Side-chain choices for a nanobody against a CoA-binding domain protein

The target was a CoA-binding domain-containing protein from Rhodospirillales, possibly a single domain of it: MVEFRHDPSVVPEDPNDKIAYPEEYLREILHDVFKVAVLGFHPDYESAAYVQRLKECDYHIIPVNPNLAGEMHVNEVVPASLFDIPSKFDMLQVFGGPEDAMFAAQGIAEHREKLGVKVLWLEPGTWNPEAARLAESAGVRVVMGLDAAEVAERLG

The starting binder was a nanobody of 116 residues: EVQLVESGGGLVQPGRSLTLSCAASGFTFSDYIAGWYRQAPGKQRELVAAIYRDLTVYADSVKGRFTISRDNAKNSIYLQMNSLRPEDTALYYCAARDSDRMKYYWGQGTQVTVSS

Predicted structure:
């Protein structure tokens, strides 16, 4: 039995003090999402396997990487940035470090209406409580410290 | 060999300023996500500021007081620290990461102590 230590909208400062999300919160997020932009995608690293697993859960994946812009990956021409995606998307999934989380949250906070984004998902290595709070203050739901593919597979 | 060397730390009074510098060899800062982290005794290392291409980000606790910058000619980054407070006391690390890889390069750190 998982004990919930705090409100999912309250992010701990210590990654060892993991957030215990209610299962219904995660189900609602994943049910409300179809188009997923993925920051930190690279075909030779862990993010490629995660993207494939999400695609197998019937999500539409847009891999984003300025260093891969114009290449074809995951049946998409890779945009250089979130702002080069031609349409709105539902979830931003981030692989990287704490700086990547903050870059993403700042972009969401400044441009949420243009992007249409409803969810920021920060993968386990992408831990930044300040970034999570910034995104939440902009009206975006946040999940931090969970493997999105694992959750989608378990709850799907 | 990749090497990051920090300098500019020291003991200063509250309200004063310091500039930290970090010089890189073995790679070019402009190609990397570069930044400053700090670790106070008994606390975890935390991001202070980062720079990548045209983007900069700051921790809330330093926003408006600290400025990160990059000098590509000197292959260096800087942290201008104004209005220093006792809670800014920490060991400050320069860090760089290839934007495509999850590999950080760290300096040895430079101590900043803010006290009367």
């Amino acid at each position: 039995m998982v004990e919930f230590r705090h409100d999912p909208s309250v992010v701990p400062e210590d990654p060892n003090d993991k957030i215990a999300y209610p299962e219904e919160y995660l189900r609602e997020i994943l049910h409300d999402v179809f188009k997923v932009a993925v920051l930190g995608f690279h075909p030779d690293y862990e993010s490629a396997a995660y993207v494939q697993r999400l695609k197998e859960c019937d999500y539409h994946i847009i891999p984003v990487n300025p260093n891969l812009a114009g290449e074809m990956h995951v049946n998409e021409v890779v945009p250089a940035s979130l702002f080069d995606i031609p349409s709105k998307f539902d979830m931003l999934q981030v692989f990287g470090g704490p700086e990547d989380a903050m870059f993403a949250a700042q972009g969401i906070a400044e441009h949420r209406e243009k992007l249409g984004v409803k969810v920021l998902w920060l993968e386990p290595g992408t831990w930044n409580p300040e970034a999570a709070r910034l995104a939440e203050s902009a009206g975006v739901r946040v999940v931090m410290g969970l493997d999105a593919a694992e959750v989608a597979e378990r709850l799907g | 060999e990749v090497q990051l060397v920090e300098s500019g730390g020291g003991l200063v009074q509250p309200g004063r300023s310091l500039t930290l510098s970090c010089a890189a060899s073995g790679f070019t800062f402009s190609d990397y996500i570069a930044g400053w982290y700090r670790q106070a005794p008994g606390k975890q290392r935390e991001l202070v500021a980062a720079i990548y291409r045209d983007l900069t980000v700051y921790a809330d606790s330093v926003k408006g007081r600290f400025t990160i910058s990059r000098d590509n000619a000197k292959n260096s980054i800087y942290l201008q620290m104004n209005s220093l407070r006792p809670e800014d006391t920490a060991l400050y690390y320069c860090a760089a990461r290839d934007s495509d890889r999850m590999k950080y390069y760290w300096g040895q750190g430079t101590q900043v102590t803010v006290s009367s």

The site combined a target helix, bearing acidic E99 and D100, hydrophobic M102 and F103, and polar Q106, with loops bearing H42, Y45, N65, P66 and N67. The binder met it with framework residues and all three of its variable loops, CDR1 to CDR3. Numbering runs sequentially along each chain, without an antibody scheme, and both chains began with a D100 and an M102.

All structures and binding effects described here were computed, and none was measured. Each variant was made from the running best, initially the starting nanobody, and compared with it.

The change R101→I, in the binder's CDR3, made predicted binding much weaker. Arginine had rested against target Y45, and with isoleucine the model could not place the binder reliably. A flat, positively charged guanidinium group suits an aromatic ring, and a short, branched hydrocarbon may have been a poor substitute.

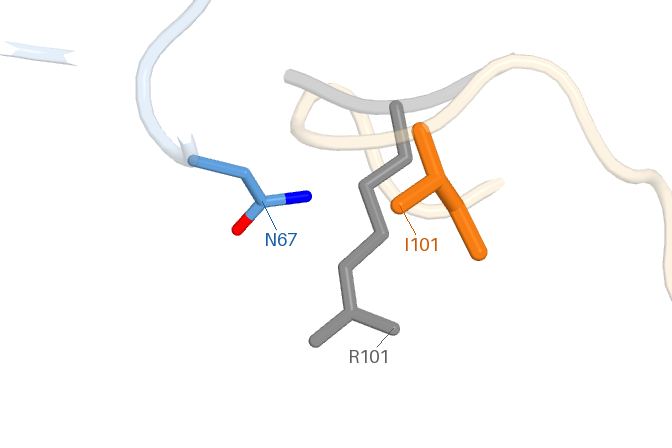
R101→I near target N67, with the old binder laid onto the new pose, the old side chain gray, the new one orange and target residues blue. Here and below, any dashes link polar atoms that lie close in one sampled model; only those that persist from model to model count as bonds in the text.

In CDR2, V57→W was predicted to weaken binding greatly. Valine had made hydrophobic contact with target M102 and F103, while the variant's position was uncertain. Tryptophan is also hydrophobic, so its shape was the likelier problem.

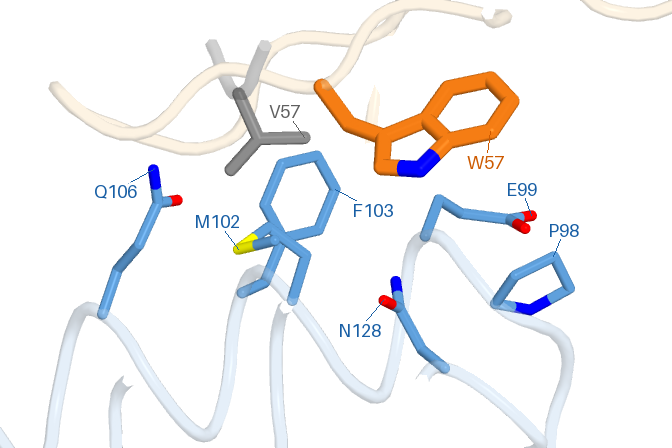
V57→W with target M102, F103 and Q106.

A variant pairing I33→H in CDR1 with D100→L in CDR3 was far less likely to bind, by the model. Binder I33 had touched target E99, while binder D100 had lain against target H42 and hydrogen-bonded to N65 and N67. No dependable complex emerged. Leucine's side chain cannot form hydrogen bonds, although either change could have been responsible.

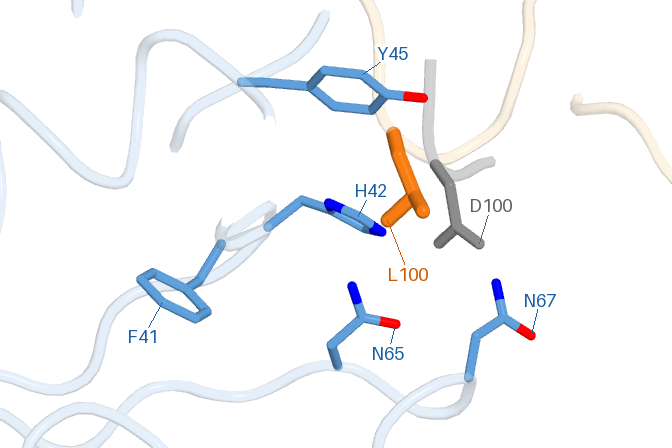
Binder D100→L with target H42, N65 and N67.

Two CDR3 changes, R97→Y and R101→Y, together left predicted binding much weaker. Binder R97 had formed salt bridges with target E99 and D100, and binder R101 had met target Y45. Removing two positive charges near an acidic patch plausibly contributed to the loss of a clear binding position.

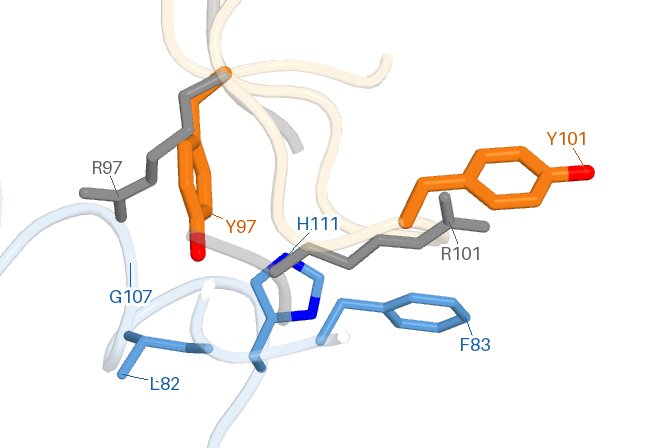
R97→Y and R101→Y with target L82, F83, G107 and H111, the old binder laid onto the new pose.

Combining T56→M in CDR2 with R97→Q was predicted to weaken binding sharply. The binder's placement became unreliable. Its T56 had made a backbone hydrogen bond to target Q106, a kind of bond that can survive substitution, whereas neutral glutamine could not keep the salt bridges of R97. That made the loss of arginine a suspect, without isolating it.

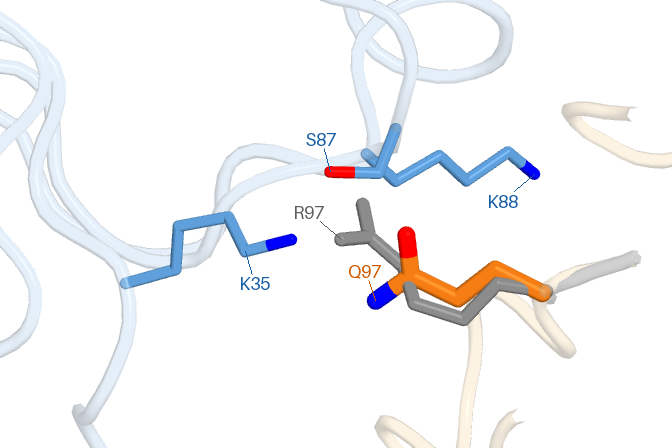
R97→Q with target K35, S87 and K88, the old binder laid onto the new pose.

With A50→L in CDR2, predicted binding was far weaker. Alanine had sat against target F103, and the leucine variant found no convincing fit. Where a methyl group already reaches a ring, there may be no room for a larger side chain.

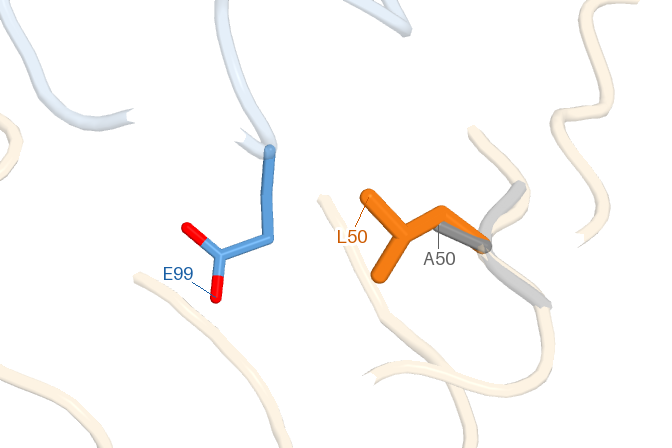
A50→L near target E99, the old binder laid onto the new pose.

The single CDR3 change D100→T made the nanobody much less likely to bind, by the model. Aspartate's contacts with target H42, N65 and N67 gave way to an ill-defined complex. Threonine can form hydrogen bonds, so polarity alone seemed insufficient, and the carboxylate's charge or geometry probably mattered.

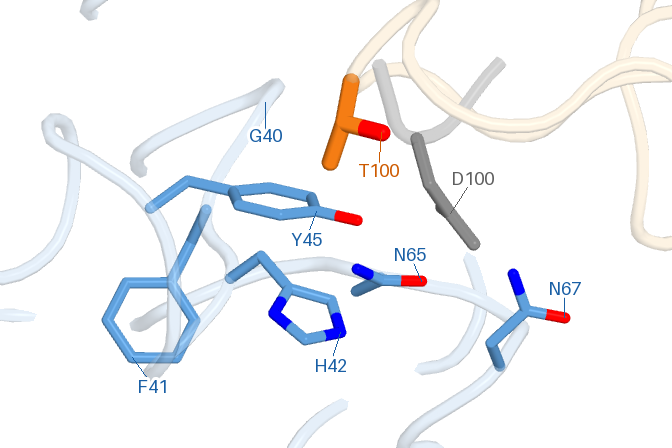
Binder D100→T with target H42, Y45, N65 and N67.

Made alone, R101→Y was predicted to weaken binding greatly. A tyrosine could in principle stack on target Y45, where arginine had rested, but no trustworthy arrangement appeared. Together with the isoleucine result, this suggested a need for arginine's reach or charge that neither an aliphatic nor an aromatic group met.

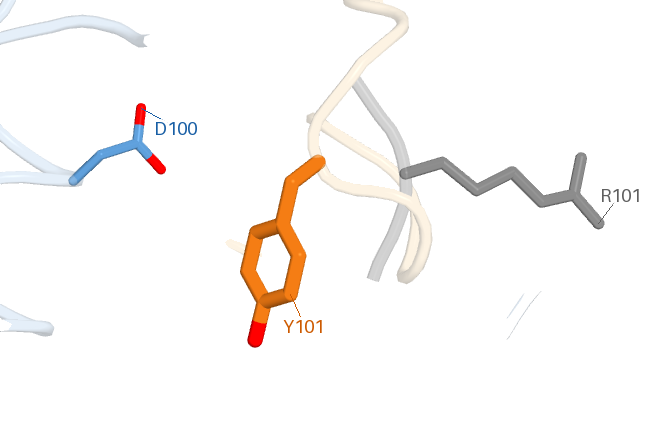
R101→Y near target D100, the old binder laid onto the new pose.

When I33→F in CDR1 accompanied M102→N in CDR3, predicted binding was much weaker. The original residues had touched target E99 and G96, respectively, and the variant could not be positioned with confidence. Phenylalanine may have crowded the target helix, but the two effects could not be separated.

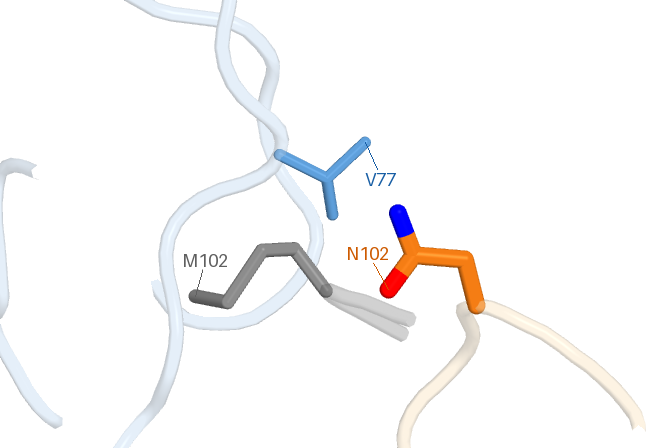
Binder M102→N near target V77, the old binder laid onto the new pose.

A variant carrying R97→K and R101→F in CDR3 was far less likely to bind, by the model. The arginines had engaged target E99, D100 and Y45, and without them the complex was poorly defined. Lysine keeps the positive charge but lacks the broad guanidinium group that can bridge two carboxylates. It could not be blamed specifically, however, because other replacements of binder R101 had been damaging on their own.

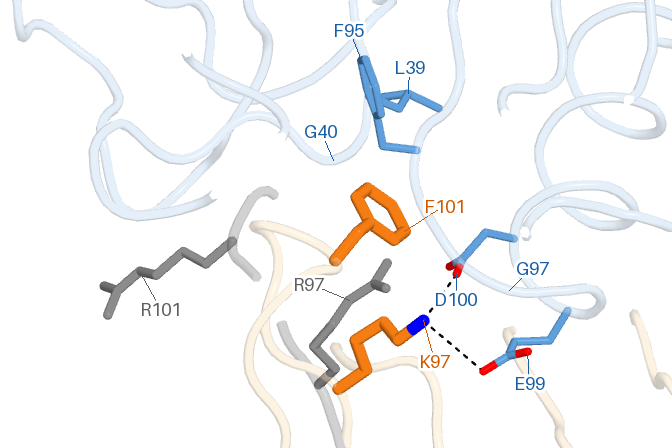
R97→K and R101→F with target F95, E99 and D100, the old binder laid onto the new pose.

The CDR3 change M102→S was predicted to strengthen binding greatly. Methionine had lain against target G96, whereas serine only grazed target E46. Binder R97 now reached G96, while binder S99 and D100 lost their hydrogen bonds to target N67. Serine's own contact hardly explained the gain, and perhaps the smaller side chain let CDR3 settle more comfortably. The earlier asparagine had not tested that idea cleanly, since it came with I33→F. This variant became the running best, and S102 was carried forward.

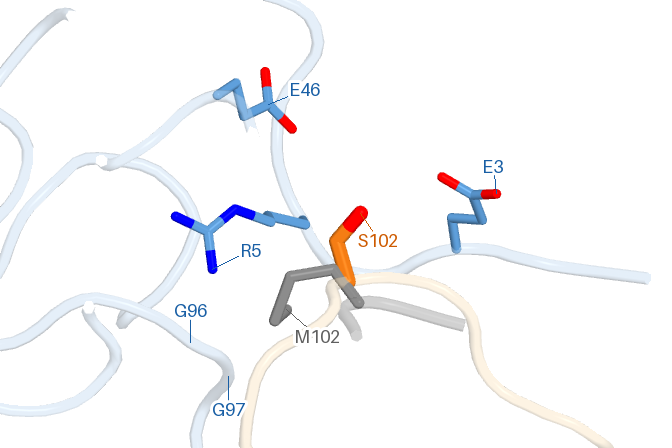
Binder M102→S with target R5, E46 and G96.

Adding V57→L in CDR2 and R101→Y in CDR3 made predicted binding much weaker. In the running best, valine lay against target M102 and F103, and arginine both touched and hydrogen-bonded to target Y45. The variant had no reliable placement. Since R101→Y had already done badly alone, the result said little about leucine.

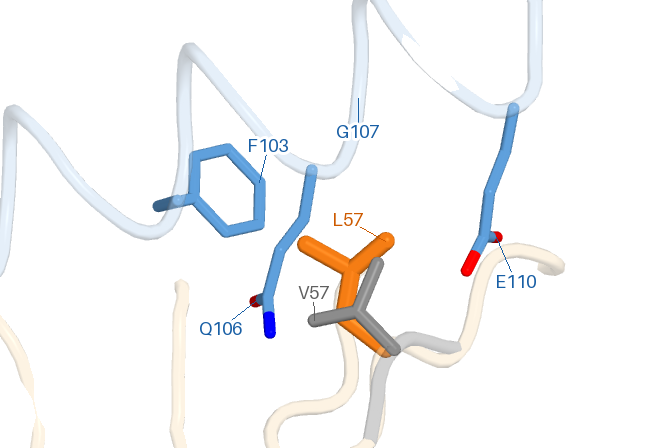
V57→L with target F103, Q106, G107 and E110, the old binder laid onto the new pose.

The CDR2 pair R53→Q and V57→S was predicted to weaken binding sharply. Binder R53 had rested on target P66 and hydrogen-bonded to N67, while binder V57 had met target M102 and F103. Glutamine is shorter than arginine, and serine offers little to a hydrophobic patch, so either or both could explain why no clear fit was found.

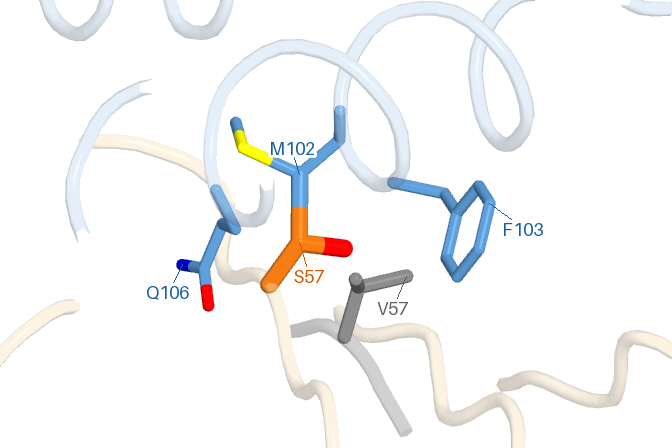
V57→S with target M102, F103 and Q106.

With F29→L in CDR1, the nanobody was much less likely to bind, by the model. Neither residue touched the target consistently, yet binder T56 lost its backbone hydrogen bond to target Q106. Direct contacts at the changed position did not explain this. A phenylalanine here commonly points into the nanobody's core, so leucine may have altered the support for the binding loops.

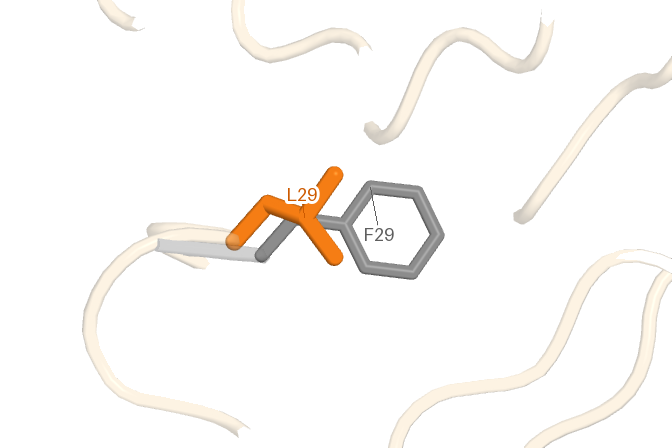
F29→L, with no target residue close enough to be drawn.

On its own, R97→H in CDR3 left predicted binding far weaker. Arginine had touched target G96 and formed salt bridges with target E99 and D100, while the histidine variant's position was doubtful. Histidine is shorter and mostly uncharged at neutral pH. This variant isolated the position, and suggested that the acidic pair needed a long, positively charged partner.

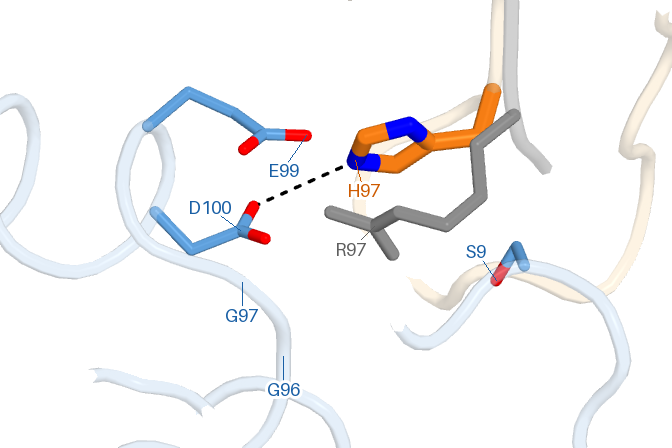
R97→H with target G96, E99 and D100.

Together, Y52→F in CDR2 and D98→E in CDR3 were predicted to strengthen binding. Phenylalanine kept tyrosine's contact with target F103 while shedding a hydroxyl, which may have suited that hydrophobic surface. Neither aspartate nor the longer glutamate made lasting contact with the target. Elsewhere, binder framework residues Y37 and W106 gained contact with target V10, suggesting a small shift in fit that could not be assigned to either change. Both were kept in the new running best.

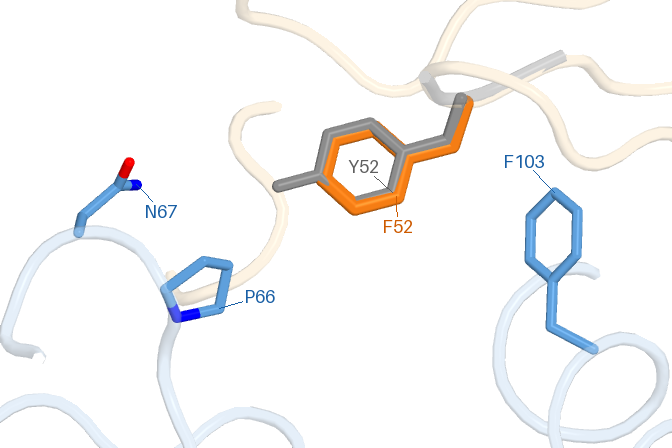
Y52→F with target P66, N67 and F103.

The overall best design thus carried Y52→F, D98→E and M102→S, and its predicted binding was much stronger than the starting nanobody's. Its sequence was: EVQLVESGGGLVQPGRSLTLSCAASGFTFSDYIAGWYRQAPGKQRELVAAIFRDLTVYADSVKGRFTISRDNAKNSIYLQMNSLRPEDTALYYCAARESDRSKYYWGQGTQVTVSS

Its interface was modelled with confidence and included the target's N-terminal loop. There, binder S102 hydrogen-bonded to the backbone of target R5, binder W106 hydrogen-bonded to target D7, and binder Q44 and R45 touched target P12 and S9, respectively.

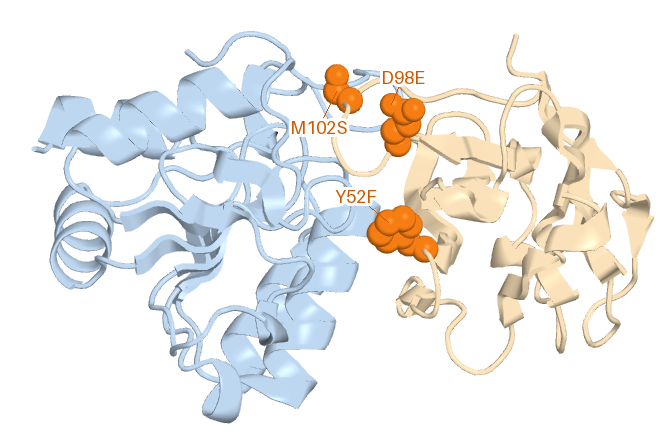
The whole final complex, with the target pale blue, the binder pale orange and the side chains changed by Y52→F, D98→E and M102→S as orange spheres.

Against this target, the predictions favored a binder with three charged CDR3 side chains: arginine at 97 for target E99 and D100, aspartate at 100 for target H42 and N65, and arginine at 101 for target Y45. Every variant that replaced one of them was predicted to bind much more weakly. Beside them, at binder position 102, small, polar serine was preferred to methionine.

Along the target helix, the predictions favored closely fitting hydrophobic groups around target F103, with alanine at binder position 50, an aromatic ring at 52 and valine at 57. Binder I33, Y37, L47 and Y104 surrounded target E99, and binder R53 reached target N67, although none of these was changed alone. The predictions argued against added bulk at binder positions 50 and 57, against trading the three charged CDR3 contacts for neutral ones, and against assuming that a residue such as binder F29 was free to change because it did not touch the target.